Redesigning a minibinder against a GNAT family N-acetyltransferase

The binder covered a mixed surface of strands, helices and loops on a GNAT family N-acetyltransferase from Bacillales, where hydrophobic side chains lay among charged ones.

Target sequence: MIREILVSDAEEFLNLNKKLDLETKFMLYEENERTTSIEEQAKMIDSILNSYNSTIFVSQQESNLVGYILIHGGKMNRIKHKANLVIGILNKYCNKGIGRQLFQQTEDWAKTHGLKRLELSVMAHNKSAIALYKKMGFKIEGEQKCSLIVDGQIVDEYIMGKLL

Starting 85-residue minibinder: SDDDDFNFLYFRFNRIFFFLFAGTDEGRERARALLRAVRRRVERAGNEDLEQNFLQMLRYLRRQFADFAGDDDADDLFRRRRRRR

This is the structural model for those sequences.
Amino acid sequence: MIREILVSDAEEFLNLNKKLDLETKFMLYEENERTTSIEEQAKMIDSILNSYNSTIFVSQQESNLVGYILIHGGKMNRIKHKANLVIGILNKYCNKGIGRQLFQQTEDWAKTHGLKRLELSVMAHNKSAIALYKKMGFKIEGEQKCSLIVDGQIVDEYIMGKLL
Amino acid sequence: SDDDDFNFLYFRFNRIFFFLFAGTDEGRERARALLRAVRRRVERAGNEDLEQNFLQMLRYLRRQFADFAGDDDADDLFRRRRRRR
């Protein structure tokens, strides 16, 4: 089930992100556990939901959250028409259409909330994520060389965008 | 140009948000370092609108991340210029 996040989801959303941290090489490289409290997570969710150009959609399976997409709208007049996306789906639930469902919900919401552009960054070697984003109508608009250092390795990122 | 500086500010603040969203000591360290670099560029530009955008984004980050200790007296950074308008 795809739905907008509630402040009461704070504990499950934190649990989801801790699981996602364990699945990503970038987070395992940091060697640190998330120290965000449930109360801090709830405050973050509340603040995002009170912003007119931002929200979070979650994928819920039974009573567990298994994926999310954050729509983080620009906070200044020059950029309030666009949003940056952050997406996470547990590996076990990849290839079940959840990514497509989250992006479809995001596009519908974005259009009704006056957004003109969606954008995201993705590690250039993450071919499966890039393939999904292309299927959802995103195009590569640029490359940031040496964007991150992960495990002592240079990681390039693509900037991808979609006009609505 | 002003548009280039504003795009720089926007992209760097998205990255800072991501580092803080990770919620780790390393993420917070990376966020503070990047914030310092952004601050230096905004200071060199000397543009009051860019300064106000930087301060607004910094206040936003502090609301989202209560333990963000990268506060180098950011409210004082441009206070003499900020009070003129």

All structures and binding changes were computational predictions, not measurements. Each round altered the incumbent, the best design so far, and substitutions were carried forward only where stated.

Round 1. Ala22Met changed a helix 1 residue whose backbone hydrogen-bonded to target Arg34, and Asn53Glu a helix 3 residue resting on target Met76. The pair was expected to raise affinity greatly and was kept. Both contacts persisted, binder Tyr10 shifted from target Lys82 and Glu119 to Met76 and Arg78, and binder Phe11 met target Gln144. Glutamate may have suited the basic loop around Met76, though neither substitution was isolated.

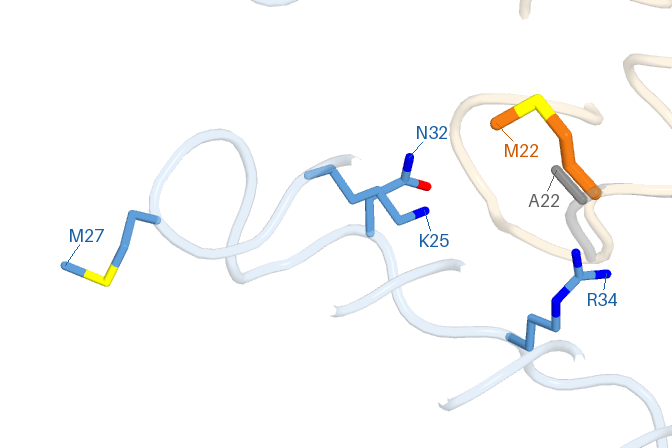
Ala22Met, old side chain gray and new orange, with target Lys25, Met27, Asn32 and Arg34 in blue. Only one of the repeated predictions is pictured each time, with dashes for its possible hydrogen bonds; the text counts only contacts that most of the models share.

Round 2. Asn14Asp altered a helix 1 contact with target Asn84, and Glu26Ala a helix 2 hydrogen bond to target Asn32. With both made, predicted binding was comparable. Asp14 stayed against Asn84, near the like charge of target Glu119, while Ala26 only grazed Asn32, suggesting that bond mattered little.

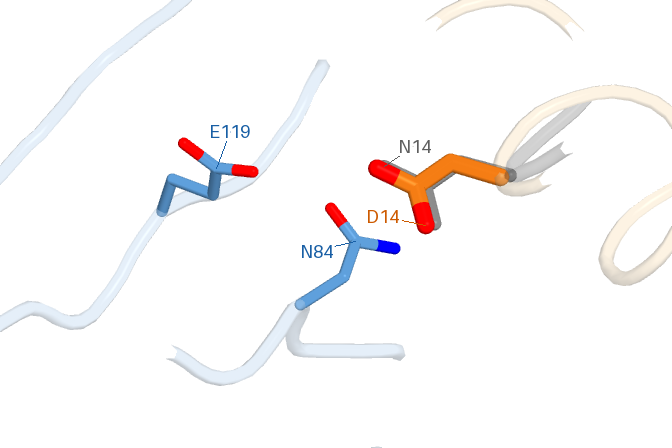
Asn14Asp with target Asn84 and Glu119.

Round 3. Met22Ala and Glu53Ala trimmed the residues contacting target Arg34 and Met76, respectively. The variant's modelled grip was far looser than before. Both alanines kept those contacts, but binder Tyr10 returned to its original partners and binder Phe13 left target Lys75, hinting at poorer seating on that loop.

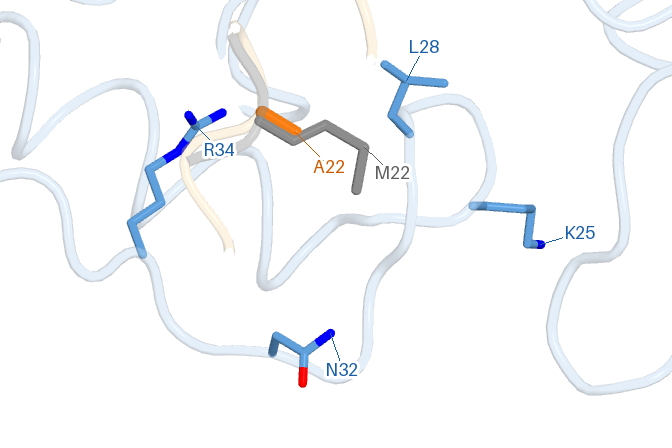
Met22Ala with target Lys25, Leu28, Asn32 and Arg34.

Round 4. Asn7Arg, at a helix 1 position without a steady partner, accompanied Met22Ala, beside target Arg34. Once they were introduced, the computed interaction persisted essentially unaltered. Arg7 found no lasting contact, and Ala22 kept the backbone bond. Methionine therefore seemed dispensable, pointing to Glu53 as the likelier cause in rounds 1 and 3.

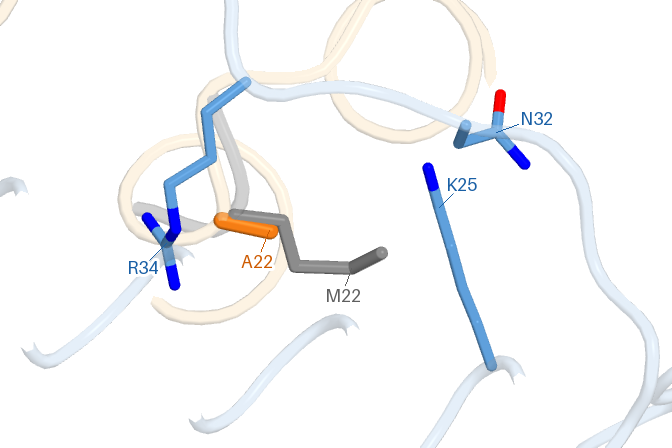
Met22Ala with target Lys25, Asn32 and Arg34.

Round 5. Phe13Tyr modified a helix 1 ring lying against target His72, Lys75 and Met76, and Phe65His a loop residue brushing target Met44. In simulations, the variant bound about as favorably as the incumbent. Tyr13 hydrogen-bonded to His72 and reached target Ile79, while His65 had no steady partner. Contacts lost with target Val86 and Ile159 may have offset the gains.

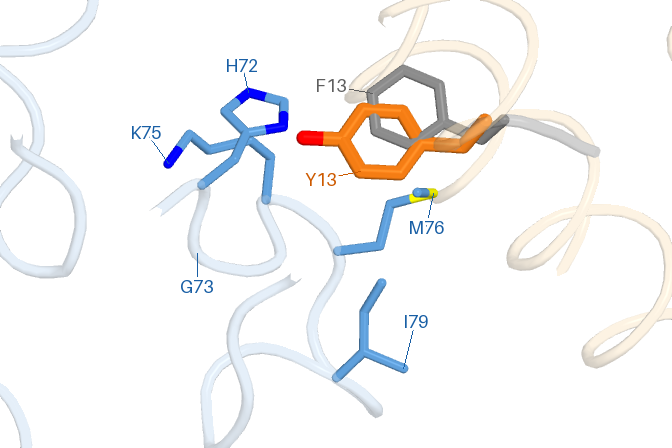
Phe13Tyr with target His72, Gly73, Lys75, Met76 and Ile79.

Round 6. Glu26Phe and Gln56Ala replaced side chains hydrogen-bonded to target Asn32 and the target Lys75 backbone, respectively. They were expected to leave affinity intact. Phe26 lay against Asn32 and made a backbone bond with target Glu31, while Ala56, in helix 3, lost contact. Neither original bond appeared essential.

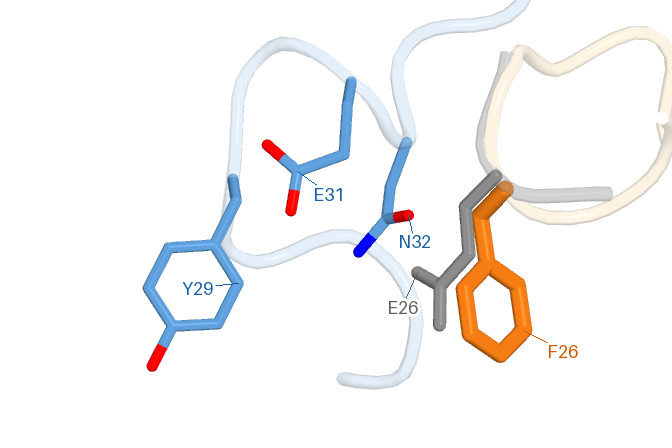
Glu26Phe with target Tyr29, Glu31 and Asn32.

Round 7. Phe21Tyr changed a helix 1 ring nestled among target Phe13, Met44 and Tyr68, and Thr24Phe a loop residue hydrogen-bonded to target Asn32. With both made, binding was predicted to be far poorer. Tyr21 kept its neighbours; Phe24 reached target Asp21 and Tyr29 but lost the hydrogen bond, and binder Arg28 lost its bond to target Thr35. A hydroxyl in hydrophobic surroundings or a crowded loop could have been responsible.

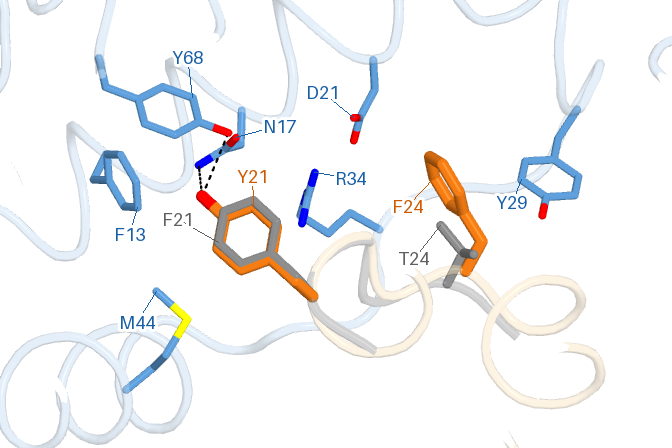
Phe21Tyr and Thr24Phe with target Phe13, Asn17, Asp21, Tyr29, Arg34, Met44 and Tyr68.

Round 8. Phe18Leu shrank a helix 1 residue touching target Val86, and Gln64Val replaced a helix 3 residue hydrogen-bonded to target Ser47. The variant's predicted grip was tighter, and it became the incumbent. Leu18 still met Val86, while Val64 settled against target Met44 and Ser47. Nonpolar packing may have suited that target helix, although leucine could also have contributed.

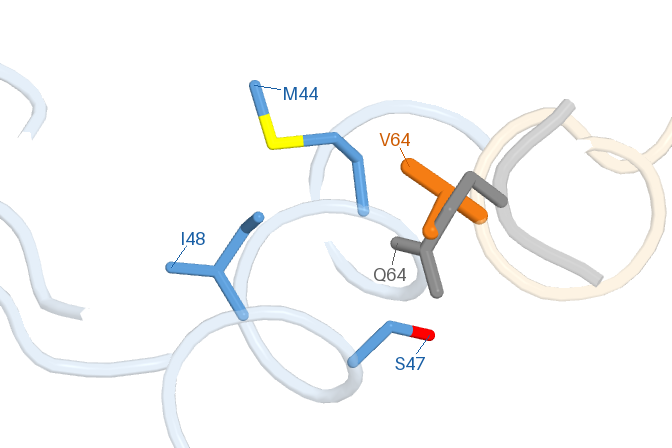
Gln64Val with target Met44, Ser47 and Ile48.

Round 9. In helix 2, Asp25Arg changed a residue grazing target Thr35, and Glu26Ala one bonded to target Asn32. Once they were introduced, the modelled interaction remained much the same. Arg25 still only skimmed Thr35 and Ala26 lost contact, suggesting both positions were peripheral.

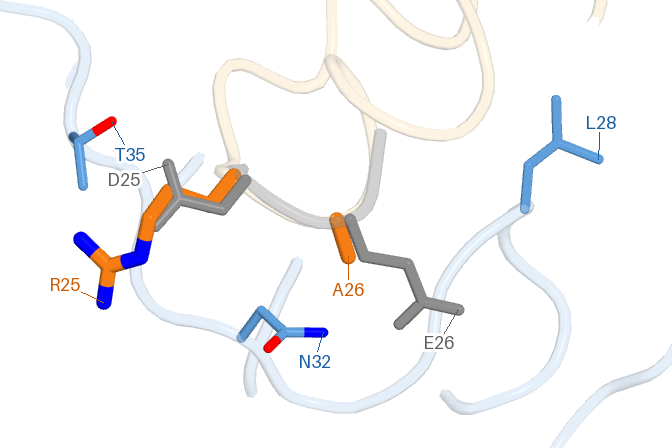
Glu26Ala and Asp25Arg with target Leu28, Asn32 and Thr35.

Round 10. Phe6Arg replaced a helix 1 ring resting on target Arg78, alongside Asp25Arg near target Thr35. The simulated variant bound about as favorably as the incumbent. Arg6 stayed against Arg78 despite their like charges, and binder Asp3 lost its salt bridge there. New backbone bonds from binder Arg25 and Glu26 to target Glu31 perhaps compensated.

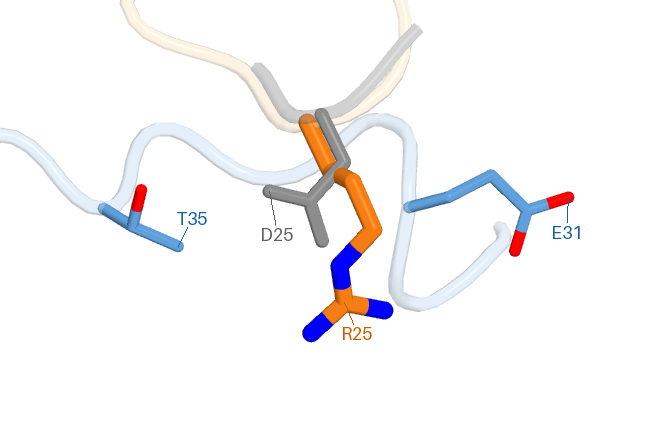
Asp25Arg with target Glu31 and Thr35.

Round 11. Arg15Lys and Phe17Asn both lay in helix 1. The arginine had hydrogen-bonded to target Ser147, touched Leu148 and formed a salt bridge with Glu157; the ring had covered target Leu70 and His72. The pair was expected to lower affinity sharply. No reliable bound structure emerged, so disruption of the arginine's network or the ring's packing remained conjecture.

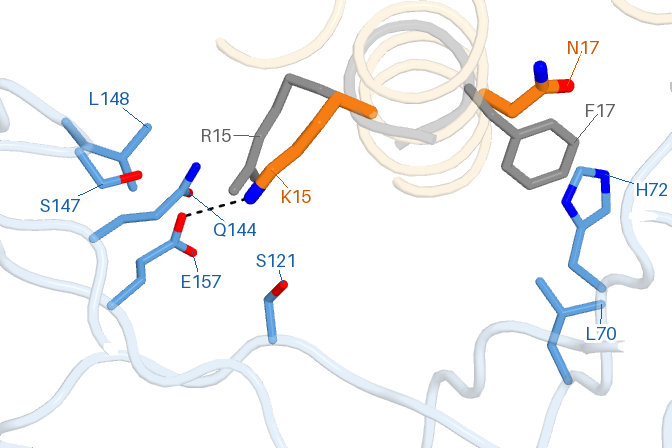
Arg15Lys and Phe17Asn with target Leu70, His72, Ser121, Gln144, Ser147, Leu148 and Glu157.

Round 12. Phe11His changed a helix 1 ring against target Gln144 and Ile159, and Asp49Glu a helix 3 residue without steady contact. With both made, computed binding was comparable. His11 traded packing for a hydrogen bond to Gln144, and Glu49 formed a salt bridge with target Arg78. Polar gains may have balanced the lost packing.

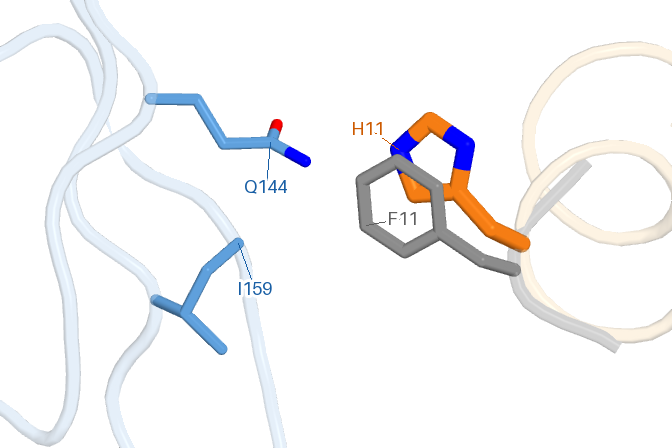
Phe11His with target Gln144 and Ile159.

Round 13. Asp3Glu lengthened the helix 1 acid paired with target Arg78, and Arg63Glu changed a helix 3 residue whose backbone bonded to target Ser47. The modelled grip was neither appreciably tighter nor looser. Both interactions lapsed, while binder Asn14 gained a hydrogen bond to target Glu119, suggesting they were minor or replaceable.

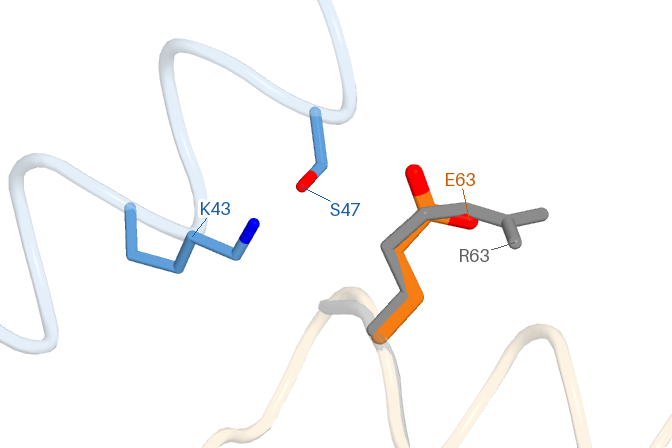
Arg63Glu with target Lys43 and Ser47.

Round 14. Phe21Ile removed the ring among target Phe13, Met44 and Tyr68, and Asp67Lys reversed a loop charge beside target Glu40. Once they were introduced, the predicted interaction held about level. Ile21 touched target Val86 instead, while Lys67 formed a salt bridge with Glu40 and bonded to the target Thr35 backbone. Better charge pairing may have masked a packing loss.

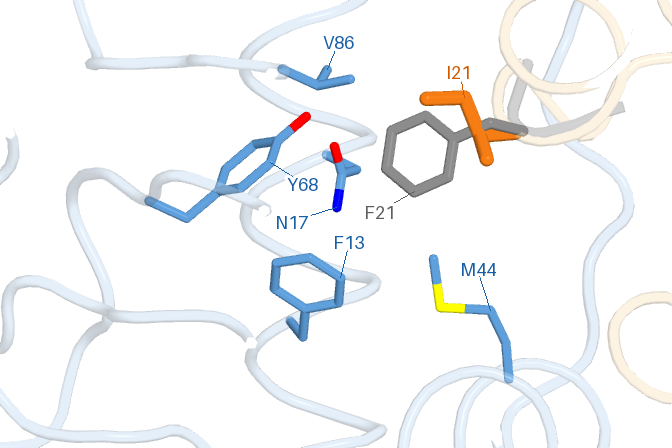
Phe21Ile with target Phe13, Asn17, Met44, Tyr68 and Val86.

Round 15. Phe6Tyr and Met22Tyr altered residues leaning on target Arg78 and Leu28, respectively. In simulations, the variant bound about as well as the incumbent. Tyr6 retained Arg78; Tyr22 left Leu28 but kept its backbone bond to target Arg34, again suggesting that this side chain mattered little.

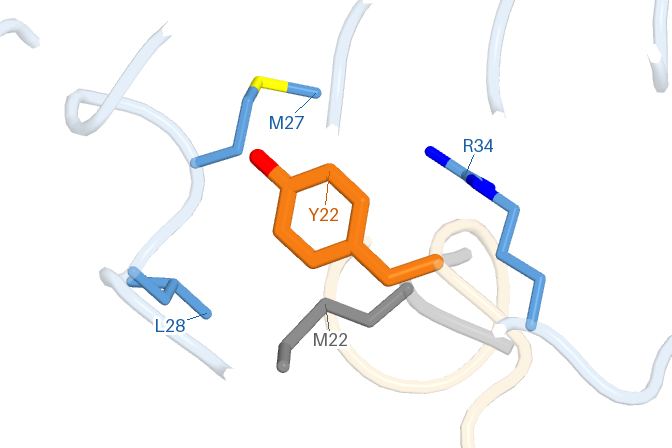
Met22Tyr with target Met27, Leu28 and Arg34.

Round 16. Phe11Val shortened the residue on target Gln144 and Ile159, and Leu18Tyr enlarged the one on target Val86. They were expected to leave affinity largely intact. Val11 lost steady contact and Tyr18 merely brushed Val86, so this packing apparently contributed little.

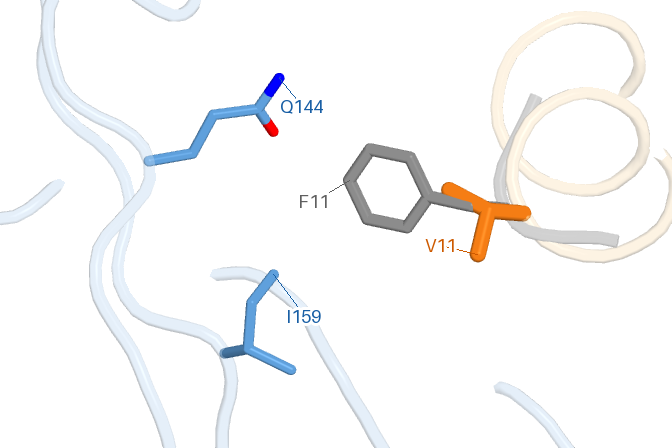
Phe11Val with target Gln144 and Ile159.

Round 17. Tyr10Ile replaced a helix 1 ring against target Met76, Arg78 and Ile79, and Tyr60Lys a helix 3 ring that touched target His72 and Lys75 and hydrogen-bonded to the histidine. With both made, predicted binding was far poorer. Ile10 kept its partners, but Lys60 left His72 and bonded to the Lys75 backbone. Contacts with target Asn84, Val86 and Ile159 also disappeared, suggesting that one or both tyrosines helped seat the binder.

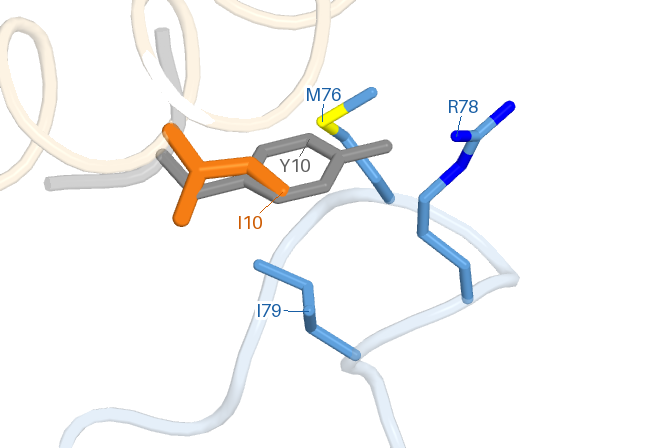
Tyr10Ile with target Met76, Arg78 and Ile79.

Round 18. Asn14Leu changed the residue against target Asn84, and Tyr60Phe removed the hydroxyl bonded to target His72. In simulations, the variant bound far less favorably than the incumbent. Both residues kept their packing, but the hydrogen bond vanished, as did contacts with target Val86 and Ile159. Together with round 17, this implicated the hydroxyl, although leucine in a polar site could also have been costly.

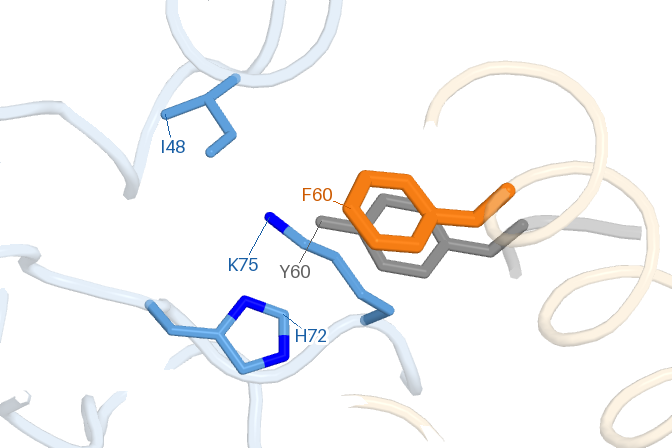
Tyr60Phe with target Ile48, His72 and Lys75.

The best design came from round 8 and carried Phe18Leu, Ala22Met, Asn53Glu and Gln64Val. It was predicted to bind far better than the start, with a confidently modelled interface.

Final sequence: SDDDDFNFLYFRFNRIFLFLFMGTDEGRERARALLRAVRRRVERAGNEDLEQEFLQMLRYLRRVFADFAGDDDADDLFRRRRRRR

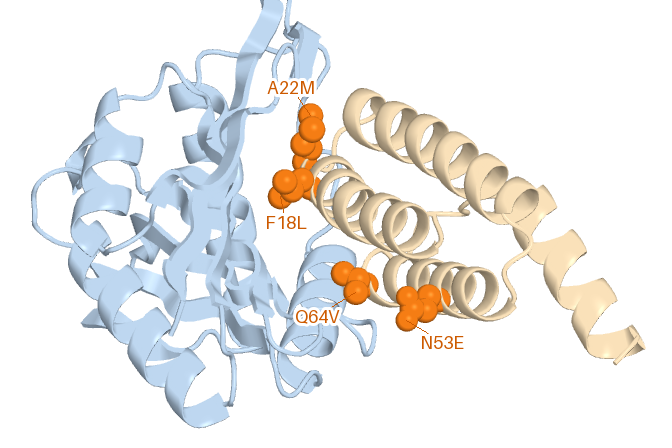
The final complex, target pale blue and binder pale orange, with side chains differing from the start as orange spheres.

Because substitutions came in pairs, preferences at single positions remained inferences. The predictions favored binder Glu53 and Tyr10 beside the target's basic Met76 loop, and a compact nonpolar Val64 against target Met44, introduced with Leu18. They also favored retaining Arg15 by target Glu157, aromatic Phe17 over target Leu70, polar Asn14 by target Asn84, and the Tyr60 hydroxyl at target His72. Binder positions 6, 11, 22, 25 and 26 tolerated varied side chains. The combinations to avoid were alanines at 22 and 53, tyrosine at 21 with a bulky ring at 24, and the paired replacements tried at 15 and 17, 10 and 60, or 14 and 60.